The target is a bacterial mannose-6-phosphate isomerase: MSEKTPLEAGYGAGIIEDVRPWGKFRRFPHGDAGSIKIITVEPGGRLSLQFHDGRAEFWVVLDAGLEITVGDRVWLAAPNEEVVIPRRVPHRLRNVGRAAARILEIWIGRSAESDIVRLSDDYGRK

The starting binder is an antibody Fv with a heavy chain (HC) and a light chain (LC): VH: QVQLVQSGAEVKKPGASVKVSCKAFGYTFTEFRIHWVRQAPGQGLEWVGWIRPIYGETNYAQKFQGRVTMTRDTSISTAYMELSRLRSDDTAVYYCARNTDFGVGITIWGQGTMVTVSS VL: DIQMTQSPSSVSASVGDRVTIACRASESISALLNWYQQRPGKAPQLLIYAADILYSGVPSRFSGSGSGTDFTLTINSLQPEDFATYYCQQFRDSTRTFGGGTKLEIK

Modelled complex:
Amino acid sequence: MSEKTPLEAGYGAGIIEDVRPWGKFRRFPHGDAGSIKIITVEPGGRLSLQFHDGRAEFWVVLDAGLEITVGDRVWLAAPNEEVVIPRRVPHRLRNVGRAAARILEIWIGRSAESDIVRLSDDYGRK
Amino acid sequence: QVQLVQSGAEVKKPGASVKVSCKAFGYTFTEFRIHWVRQAPGQGLEWVGWIRPIYGETNYAQKFQGRVTMTRDTSISTAYMELSRLRSDDTAVYYCARNTDFGVGITIWGQGTMVTVSS
Amino acid sequence: DIQMTQSPSSVSASVGDRVTIACRASESISALLNWYQQRPGKAPQLLIYAADILYSGVPSRFSGSGSGTDFTLTINSLQPEDFATYYCQQFRDSTRTFGGGTKLEIK
């Protein structure tokens, strides 16, 4: 098991798991402005390699079939896997499965859709 | 525990080749690039290249293009770097290394392999 | 390949001093730059990534700044354990080039 990935100051410390007699819940803090998105990637679809200056991102993988790139790490993600993407770290999604696949994306920090730098696909370069 | 363990020191003559191994422990080998970085005695760090174990893709610093080959064997979680046509200024400690879990910054280093090239 | 130039190549300072170390990229790398510390005989250790984000466990006396081509590492109130060599490294393109290093020596 790898060590816990650092988050931007404050967010990771605010994640709460609360155990109850019926089960548990896991709560992600989001008290101020931010965005929560579900991203659906069609079979064979690929997002650009990108990074953001003003935000980190926290992802929860909802469906199988997604290849995730975060910096120099690339892997096939399992459903329910949690992924932290710090500010300015290049990242990308690719659907290598045969069905549409989704993630839940939570923005950490103040940002906008225009806060994006798209990179050439240096990870696929000869 | 995440760990990279390298093969032992090598002494070579100019014109020969050397192949250094790097075995990974404690994590899913295919998920992270393996970087190779060298450091000549008393000198700075020099990035040689990386290999992406999942597909075997490589990228080499321009200085080493044509002389270095990086490979891996995923069945034994091992990366290799071969440097050919050695010269005396290739004398250095060669490290394999891996990033943080978020893929930026190198935090896991092998113990280093001293390669000495002398006539 | 993107070239990284560090200055100065060495600096002498006393415990308690404030020191700045510069790193310049041959082309814009946005803020995609890491800083490492290497003590003699040891592997390098990550201090700062993405120009200004402190890596876990690194003392707050270390800070980074810059974007584009010009970057600085600042050490406030030097401690005895800070005498080491410091390297920048870019991760903007597919390469991971290091600067030449800055050796910080006790005065």

The site spans strands and loops of the target. The HC lies along the stretch from E67 to W75, which includes a loop bearing D72, and also reaches P86 and V89. The LC meets F51, D72, much of the loop from P86 to P90, and residues from L119 to R125. Binder residues are marked HC or LC throughout, and unmarked residues belong to the target. Numbering runs sequentially along each chain.

All structures and outcomes here come from computational prediction, and no binding has been measured.

## Variant 1: LC L32M

LC L32, in CDR-L1, rests against the ring of target F51. Swapping it for methionine scores below the starting design, which remains the running best. The variant cannot be placed on the target with confidence, so its contacts are unknown. A flexible, unbranched side chain may fit this spot less snugly than leucine.

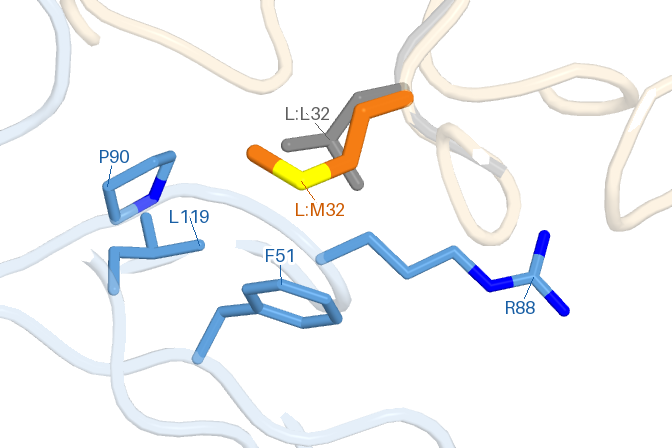
LC L32M, with the old side chain in gray, the new one in orange, and target F51, R88, P90 and L119 in blue. The close-ups each come from a single predicted structure, whose polar contacts are dashed; the discussion ignores those that don't recur across predictions.

## Variant 2: LC D93Y

LC D93, in CDR-L3, has no consistent contact with the target. A tyrosine here is predicted to be helpful, and this variant becomes the running best.

The new ring only grazes target Y123 and K126. Elsewhere, HC R52 gains hydrogen bonds to the backbone of G71 and D72, while HC D101 loses its backbone hydrogen bond to R73 and LC F91 leaves P90. The benefit may come from a small resettling of the interface, since the tyrosine's own contacts explain little.

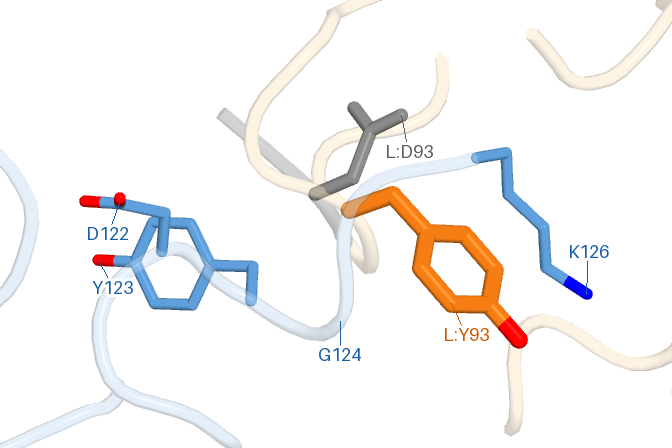
LC D93Y beside target D122, Y123, G124 and K126.

## Variant 3: HC G103L

HC G103, in CDR-H3, forms a backbone-to-backbone hydrogen bond with target D72. With leucine in its place, the variant scores far below the running best and is set aside. No reliable binding arrangement emerges. Glycine lets a backbone approach its partner very closely, and there is probably no room here for a bulky side chain.

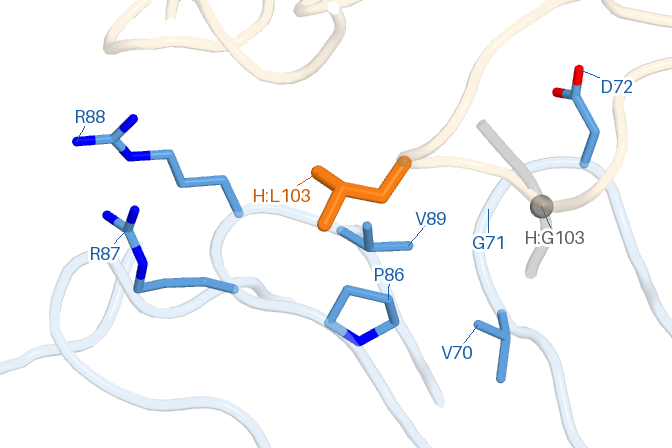
HC G103L laid onto the earlier design's pose, near target V70 to D72 and P86 to V89.

## Variant 4: HC E31N

HC E31, in CDR-H1, makes a salt bridge with target R73, hydrogen-bonds backbone to backbone with V74, and leans on W75. The swap to asparagine is predicted to be very harmful, so glutamate stays.

HC N31 keeps the contacts with V74 and W75, but the salt bridge is gone. HC R52 also loses its bonds to G71 and D72, although HC D101 regains its bond to R73. The likeliest cause of the drop is that a shorter, neutral side chain cannot pair with the arginine's charge.

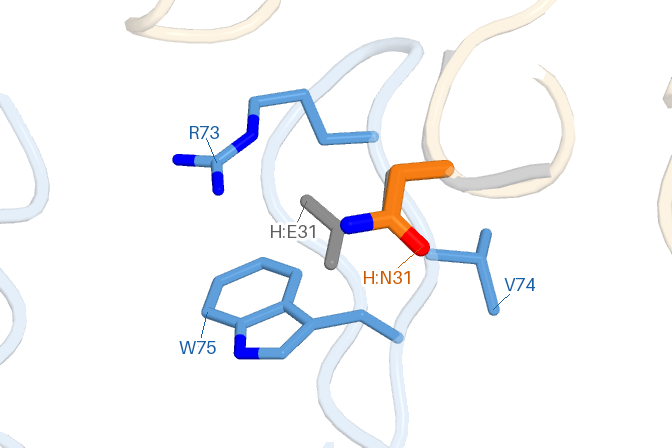
HC E31N with target R73, V74 and W75.

## Variant 5: LC L32I

This variant puts isoleucine in place of LC L32, the leucine against target F51. It scores below the running best and is not kept.

LC I32 touches both F51 and R88, while HC R52 loses its hydrogen bond to G71. Isoleucine is about as large and hydrophobic as leucine but branches nearer the backbone, which suggests that shape matters here. An added contact does not guarantee a better design.

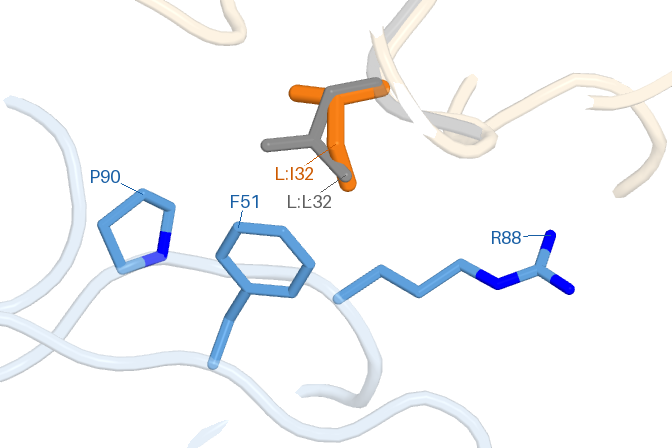
LC L32I with target F51, R88 and P90.

## Variant 6: HC G103F

Phenylalanine now replaces HC G103, whose backbone bonds to that of target D72. The result falls far below the running best, and glycine is retained. As with leucine, the prediction settles on no trustworthy pose. The ring may crowd the target, or the loop may need a backbone shape that glycine adopts most easily.

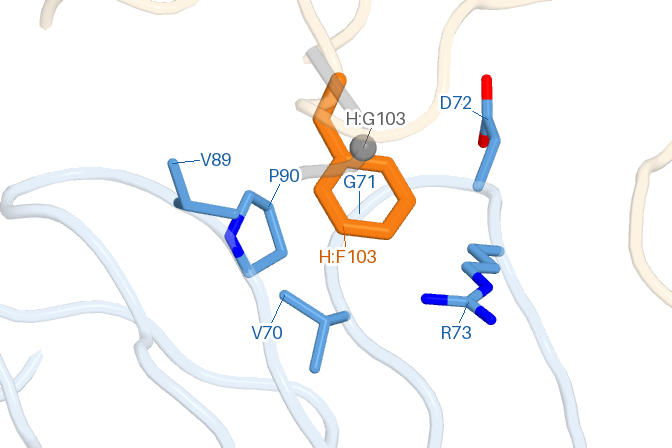
HC G103F with target V70 to R73, V89 and P90.

## Variant 7: HC R33F and LC Y93D

HC R33, in CDR-H1, lies against target D72 and holds it by a salt bridge and a backbone-to-backbone hydrogen bond. It becomes phenylalanine, while LC Y93, which brushes Y123 and K126, returns to aspartate. Together the swaps score above the running best, and both are carried forward.

HC F33 keeps the backbone bond and the packing without the salt bridge, and LC D93 again has no lasting contact. The HC D101 bond to R73 returns, LC Y49 meets P86, and LC F91 meets P90. Meanwhile, HC R52 loses its bonds to G71 and D72, and HC Y55 loses its bond to E67.

The new running best differs from the start only by HC R33F, so its lead over the start belongs to that swap. The separate effect of LC Y93D in this setting is unknown. Because LC R96 also pairs with D72, a second arginine may be unnecessary, and a ring may fill the space better.

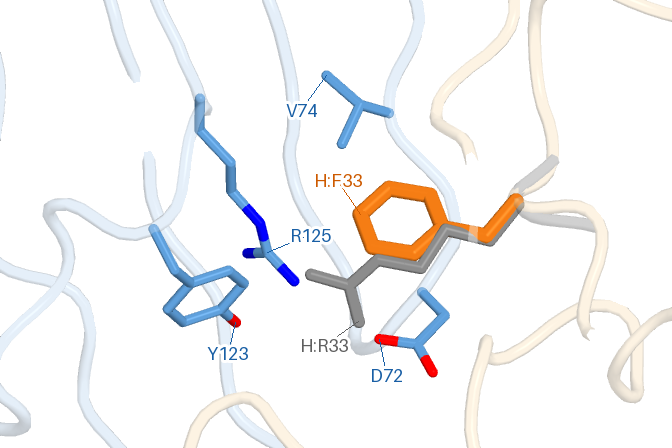
HC R33F, with the old binder laid onto the new pose, near target D72, V74, Y123 and R125.

## Variant 8: HC R52L

In the running best, HC R52 of CDR-H2 forms a salt bridge with target E67 and sits against V74. Exchanging it for leucine is predicted to be helpful, and the variant takes over as the running best.

HC L52 keeps the contact with V74 and gives up the salt bridge. Nearby, HC Y55 now lies against E67 and hydrogen-bonds to it. A compact hydrophobic side chain plausibly suits the valine while leaving the glutamate available to the tyrosine.

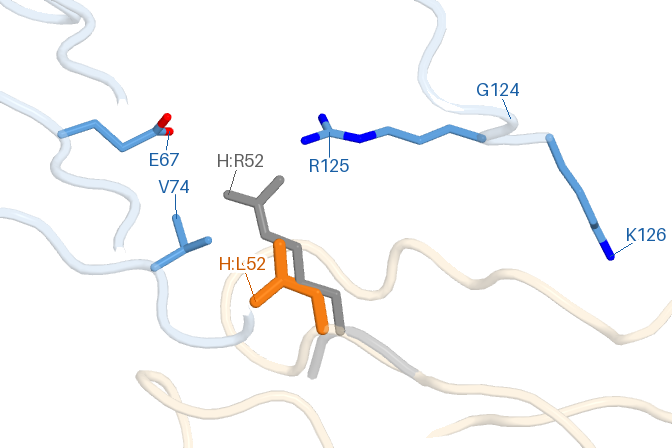
HC R52L with target E67, V74 and G124 to K126.

## Variant 9: LC I53H and LC F91I

LC I53, in CDR-L2, lies along target R87, and LC F91, in CDR-L3, presses on P90. Changing them to histidine and isoleucine, respectively, scores below the running best, and neither swap is kept.

LC H53 only skims P6, E8 and R87, LC I91 has no stable contact, and LC L32 loses touch with R88. Looser packing along this target loop probably explains the decline, but the cost cannot be assigned to either swap alone.

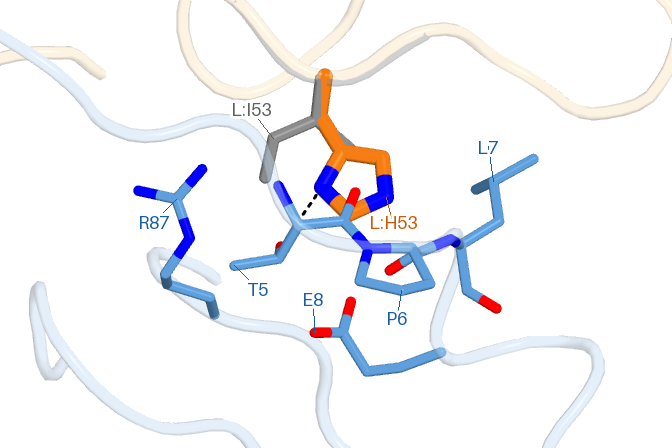
LC I53H, with the old binder laid onto the new pose, near target T5 to E8 and R87.

## Variant 10: HC N99K

HC N99, in CDR-H3, sits against target D72. Lysine at this position is predicted to be harmful, leaving the running best unchanged.

The lysine keeps that contact and adds a salt bridge to D72, but the loop's other contacts rearrange. HC D101 and HC G103 lose their backbone hydrogen bonds with R73 and D72, HC V104 trades V89 for P86, and HC F102 picks up K4. Accommodating the longer side chain seems to cost more than the new charge pair returns.

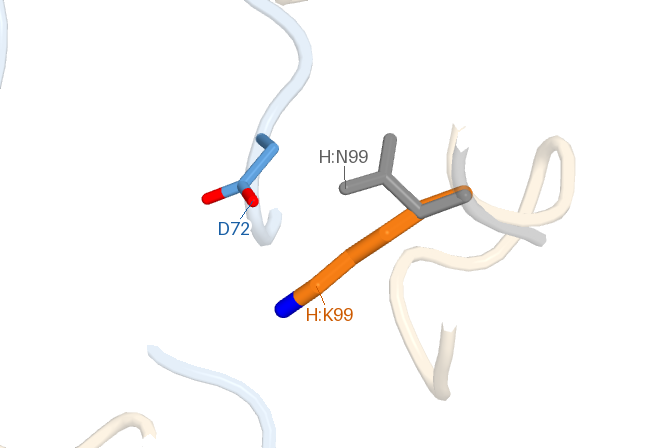
HC N99K and target D72, with the old binder laid onto the new pose.

## Variant 11: LC R96D

LC R96 reaches from CDR-L3 to form a salt bridge with target D72. The aspartate variant scores far below the running best and is dropped. LC D96 puts a negative charge close to that of D72, and LC F91 loses its contact with P90. Turning an attraction into a repulsion is the likely reason for so large a loss.

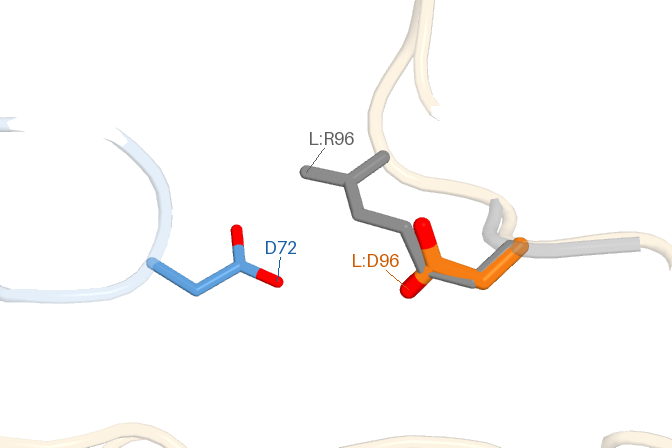
LC R96D and target D72, with the old binder laid onto the new pose.

## Variant 12: HC N99L and HC G103V

Leucine replaces HC N99, which touches target D72, and valine replaces HC G103, which bonds to the same residue's backbone. The pair is predicted to be very harmful and is not carried forward.

The binder shifts on the target. HC L99 still touches D72, but HC V103 makes no consistent contact, and HC D101 loses its bond to R73. Crowding by valine would fit the earlier swaps of this glycine, although the leucine may also contribute.

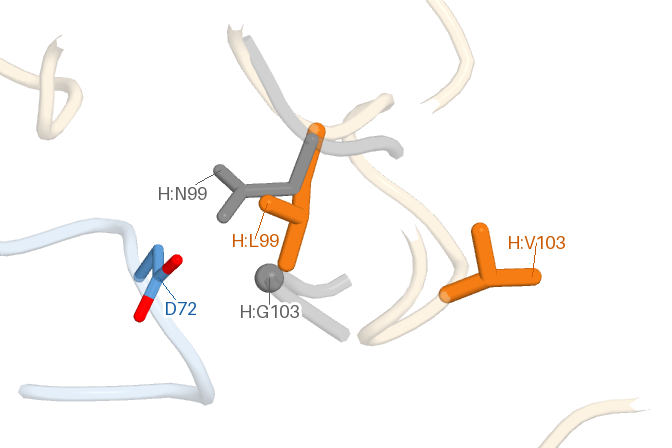
HC G103V and HC N99L near target D72, with the old binder laid onto the new pose.

## Variant 13: LC R96L

Here LC R96, the salt-bridge partner of target D72, becomes an uncharged leucine. The variant scores below the running best, so arginine stays.

LC L96 scarcely reaches D72, and a new contact between HC F33 and G124 does not make up the difference. The loss is milder than with aspartate, which suggests that removing the positive charge has a cost and introducing a negative one adds to it.

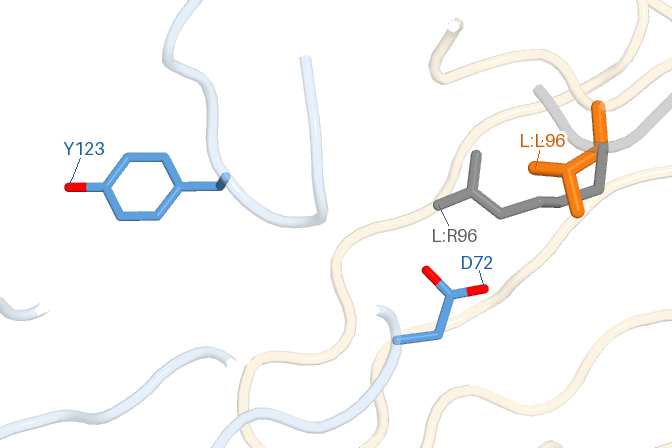
LC R96L with target D72 and Y123.

## Variant 14: LC F91Y

The ring of LC F91 rests on target P90, and tyrosine adds a hydroxyl to that ring. The swap is predicted to be harmless but brings no clear gain, so it is not adopted.

LC Y91 stays on P90 and adds a hydrogen bond to the backbone of R88. That bond may only repay the cost of taking the hydroxyl out of water.

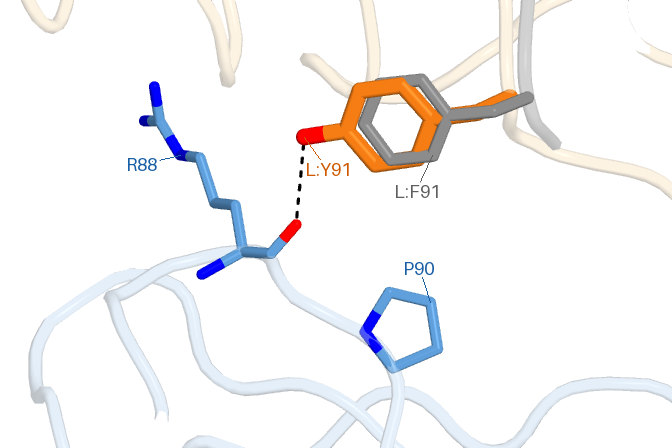
LC F91Y with target R88 and P90.

## Variant 15: LC L32Y

In the running best, LC L32 touches both target F51 and R88. Tyrosine here scores below leucine and is passed over.

LC Y32 keeps F51 but exchanges R88 for L119, while LC R92 loses its own contact with L119. The larger ring may simply displace a neighbour. With methionine and isoleucine also falling short, this position appears sensitive to both size and shape.

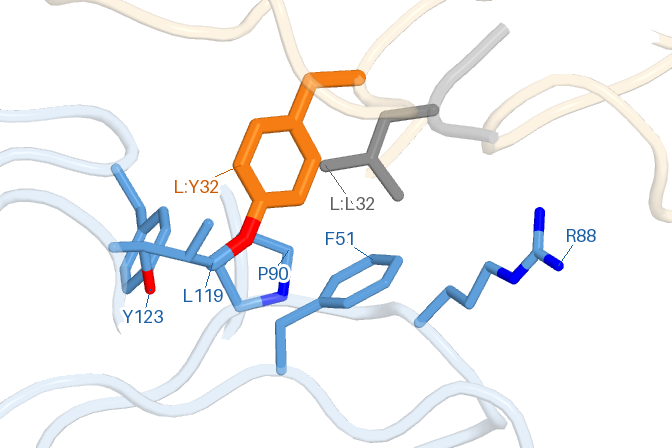
LC L32Y with target F51, R88, P90, L119 and Y123.

## Variant 16: HC T58Q

HC T58, in CDR-H2, makes no regular contact with the target. With glutamine there, the variant scores about level with the running best, which stays as it is. The longer side chain finds no steady partner either, so this position probably contributes little to the interface.

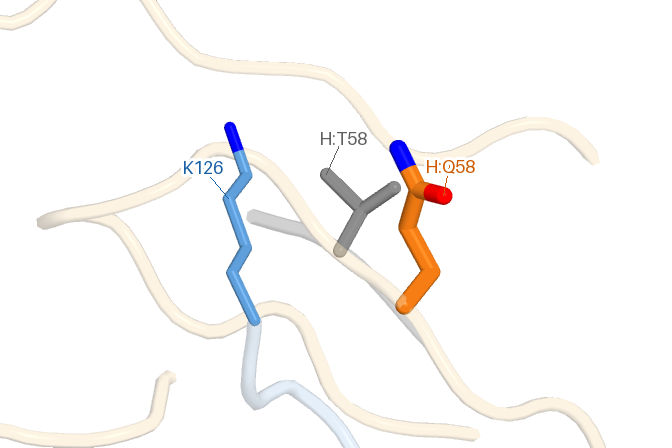
HC T58Q with target K126.

## The resulting design

The best design overall is variant 8: VH: QVQLVQSGAEVKKPGASVKVSCKAFGYTFTEFFIHWVRQAPGQGLEWVGWILPIYGETNYAQKFQGRVTMTRDTSISTAYMELSRLRSDDTAVYYCARNTDFGVGITIWGQGTMVTVSS VL: DIQMTQSPSSVSASVGDRVTIACRASESISALLNWYQQRPGKAPQLLIYAADILYSGVPSRFSGSGSGTDFTLTINSLQPEDFATYYCQQFRDSTRTFGGGTKLEIK

It differs from the start by HC R33F and HC R52L. It scores far above the starting design, and its interface is predicted with confidence.

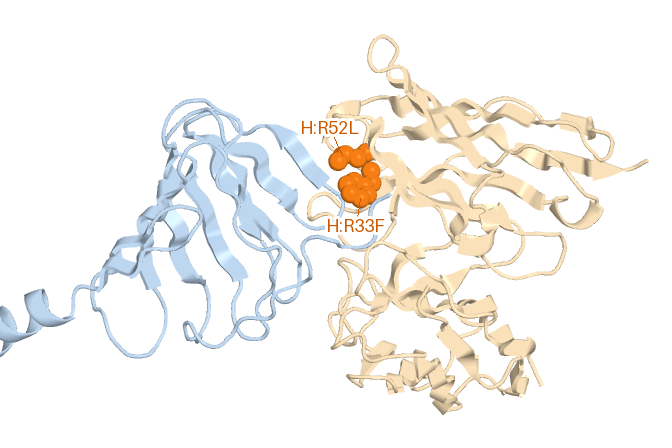
The whole final complex, with the target in pale blue, the binder in pale orange, and the side chains that differ from the start as orange spheres.

## What this target wants from a binder

The predictions favor an interface built around target D72. LC R96 supplies the positive charge, HC H35 makes a hydrogen bond, HC F33 and HC N99 pack alongside, and the backbones of HC F33 and HC G103 bond to its backbone. Extra positive charge is not rewarded here: phenylalanine is preferred to arginine at HC 33, and asparagine to lysine at HC 99.

Along the neighbouring strands, they favor an acidic HC E31 opposite R73 and a hydrophobic HC L52 on V74, with HC Y55 engaging E67. On the LC side, leucine is the best residue tried at LC 32, against F51 and R88, and either phenylalanine or tyrosine at LC 91 suits P90. The best design also keeps LC I53 on R87 and the salt bridge from LC D52 to R88, though neither position is tested alone.

The changes the predictions disfavor most are a bulky side chain at HC 103, a negative charge at LC 96, and loss of the glutamate at HC 31. More broadly, they favor close packing and intact CDR-H3 backbone hydrogen bonds over new side-chain contacts that disturb them.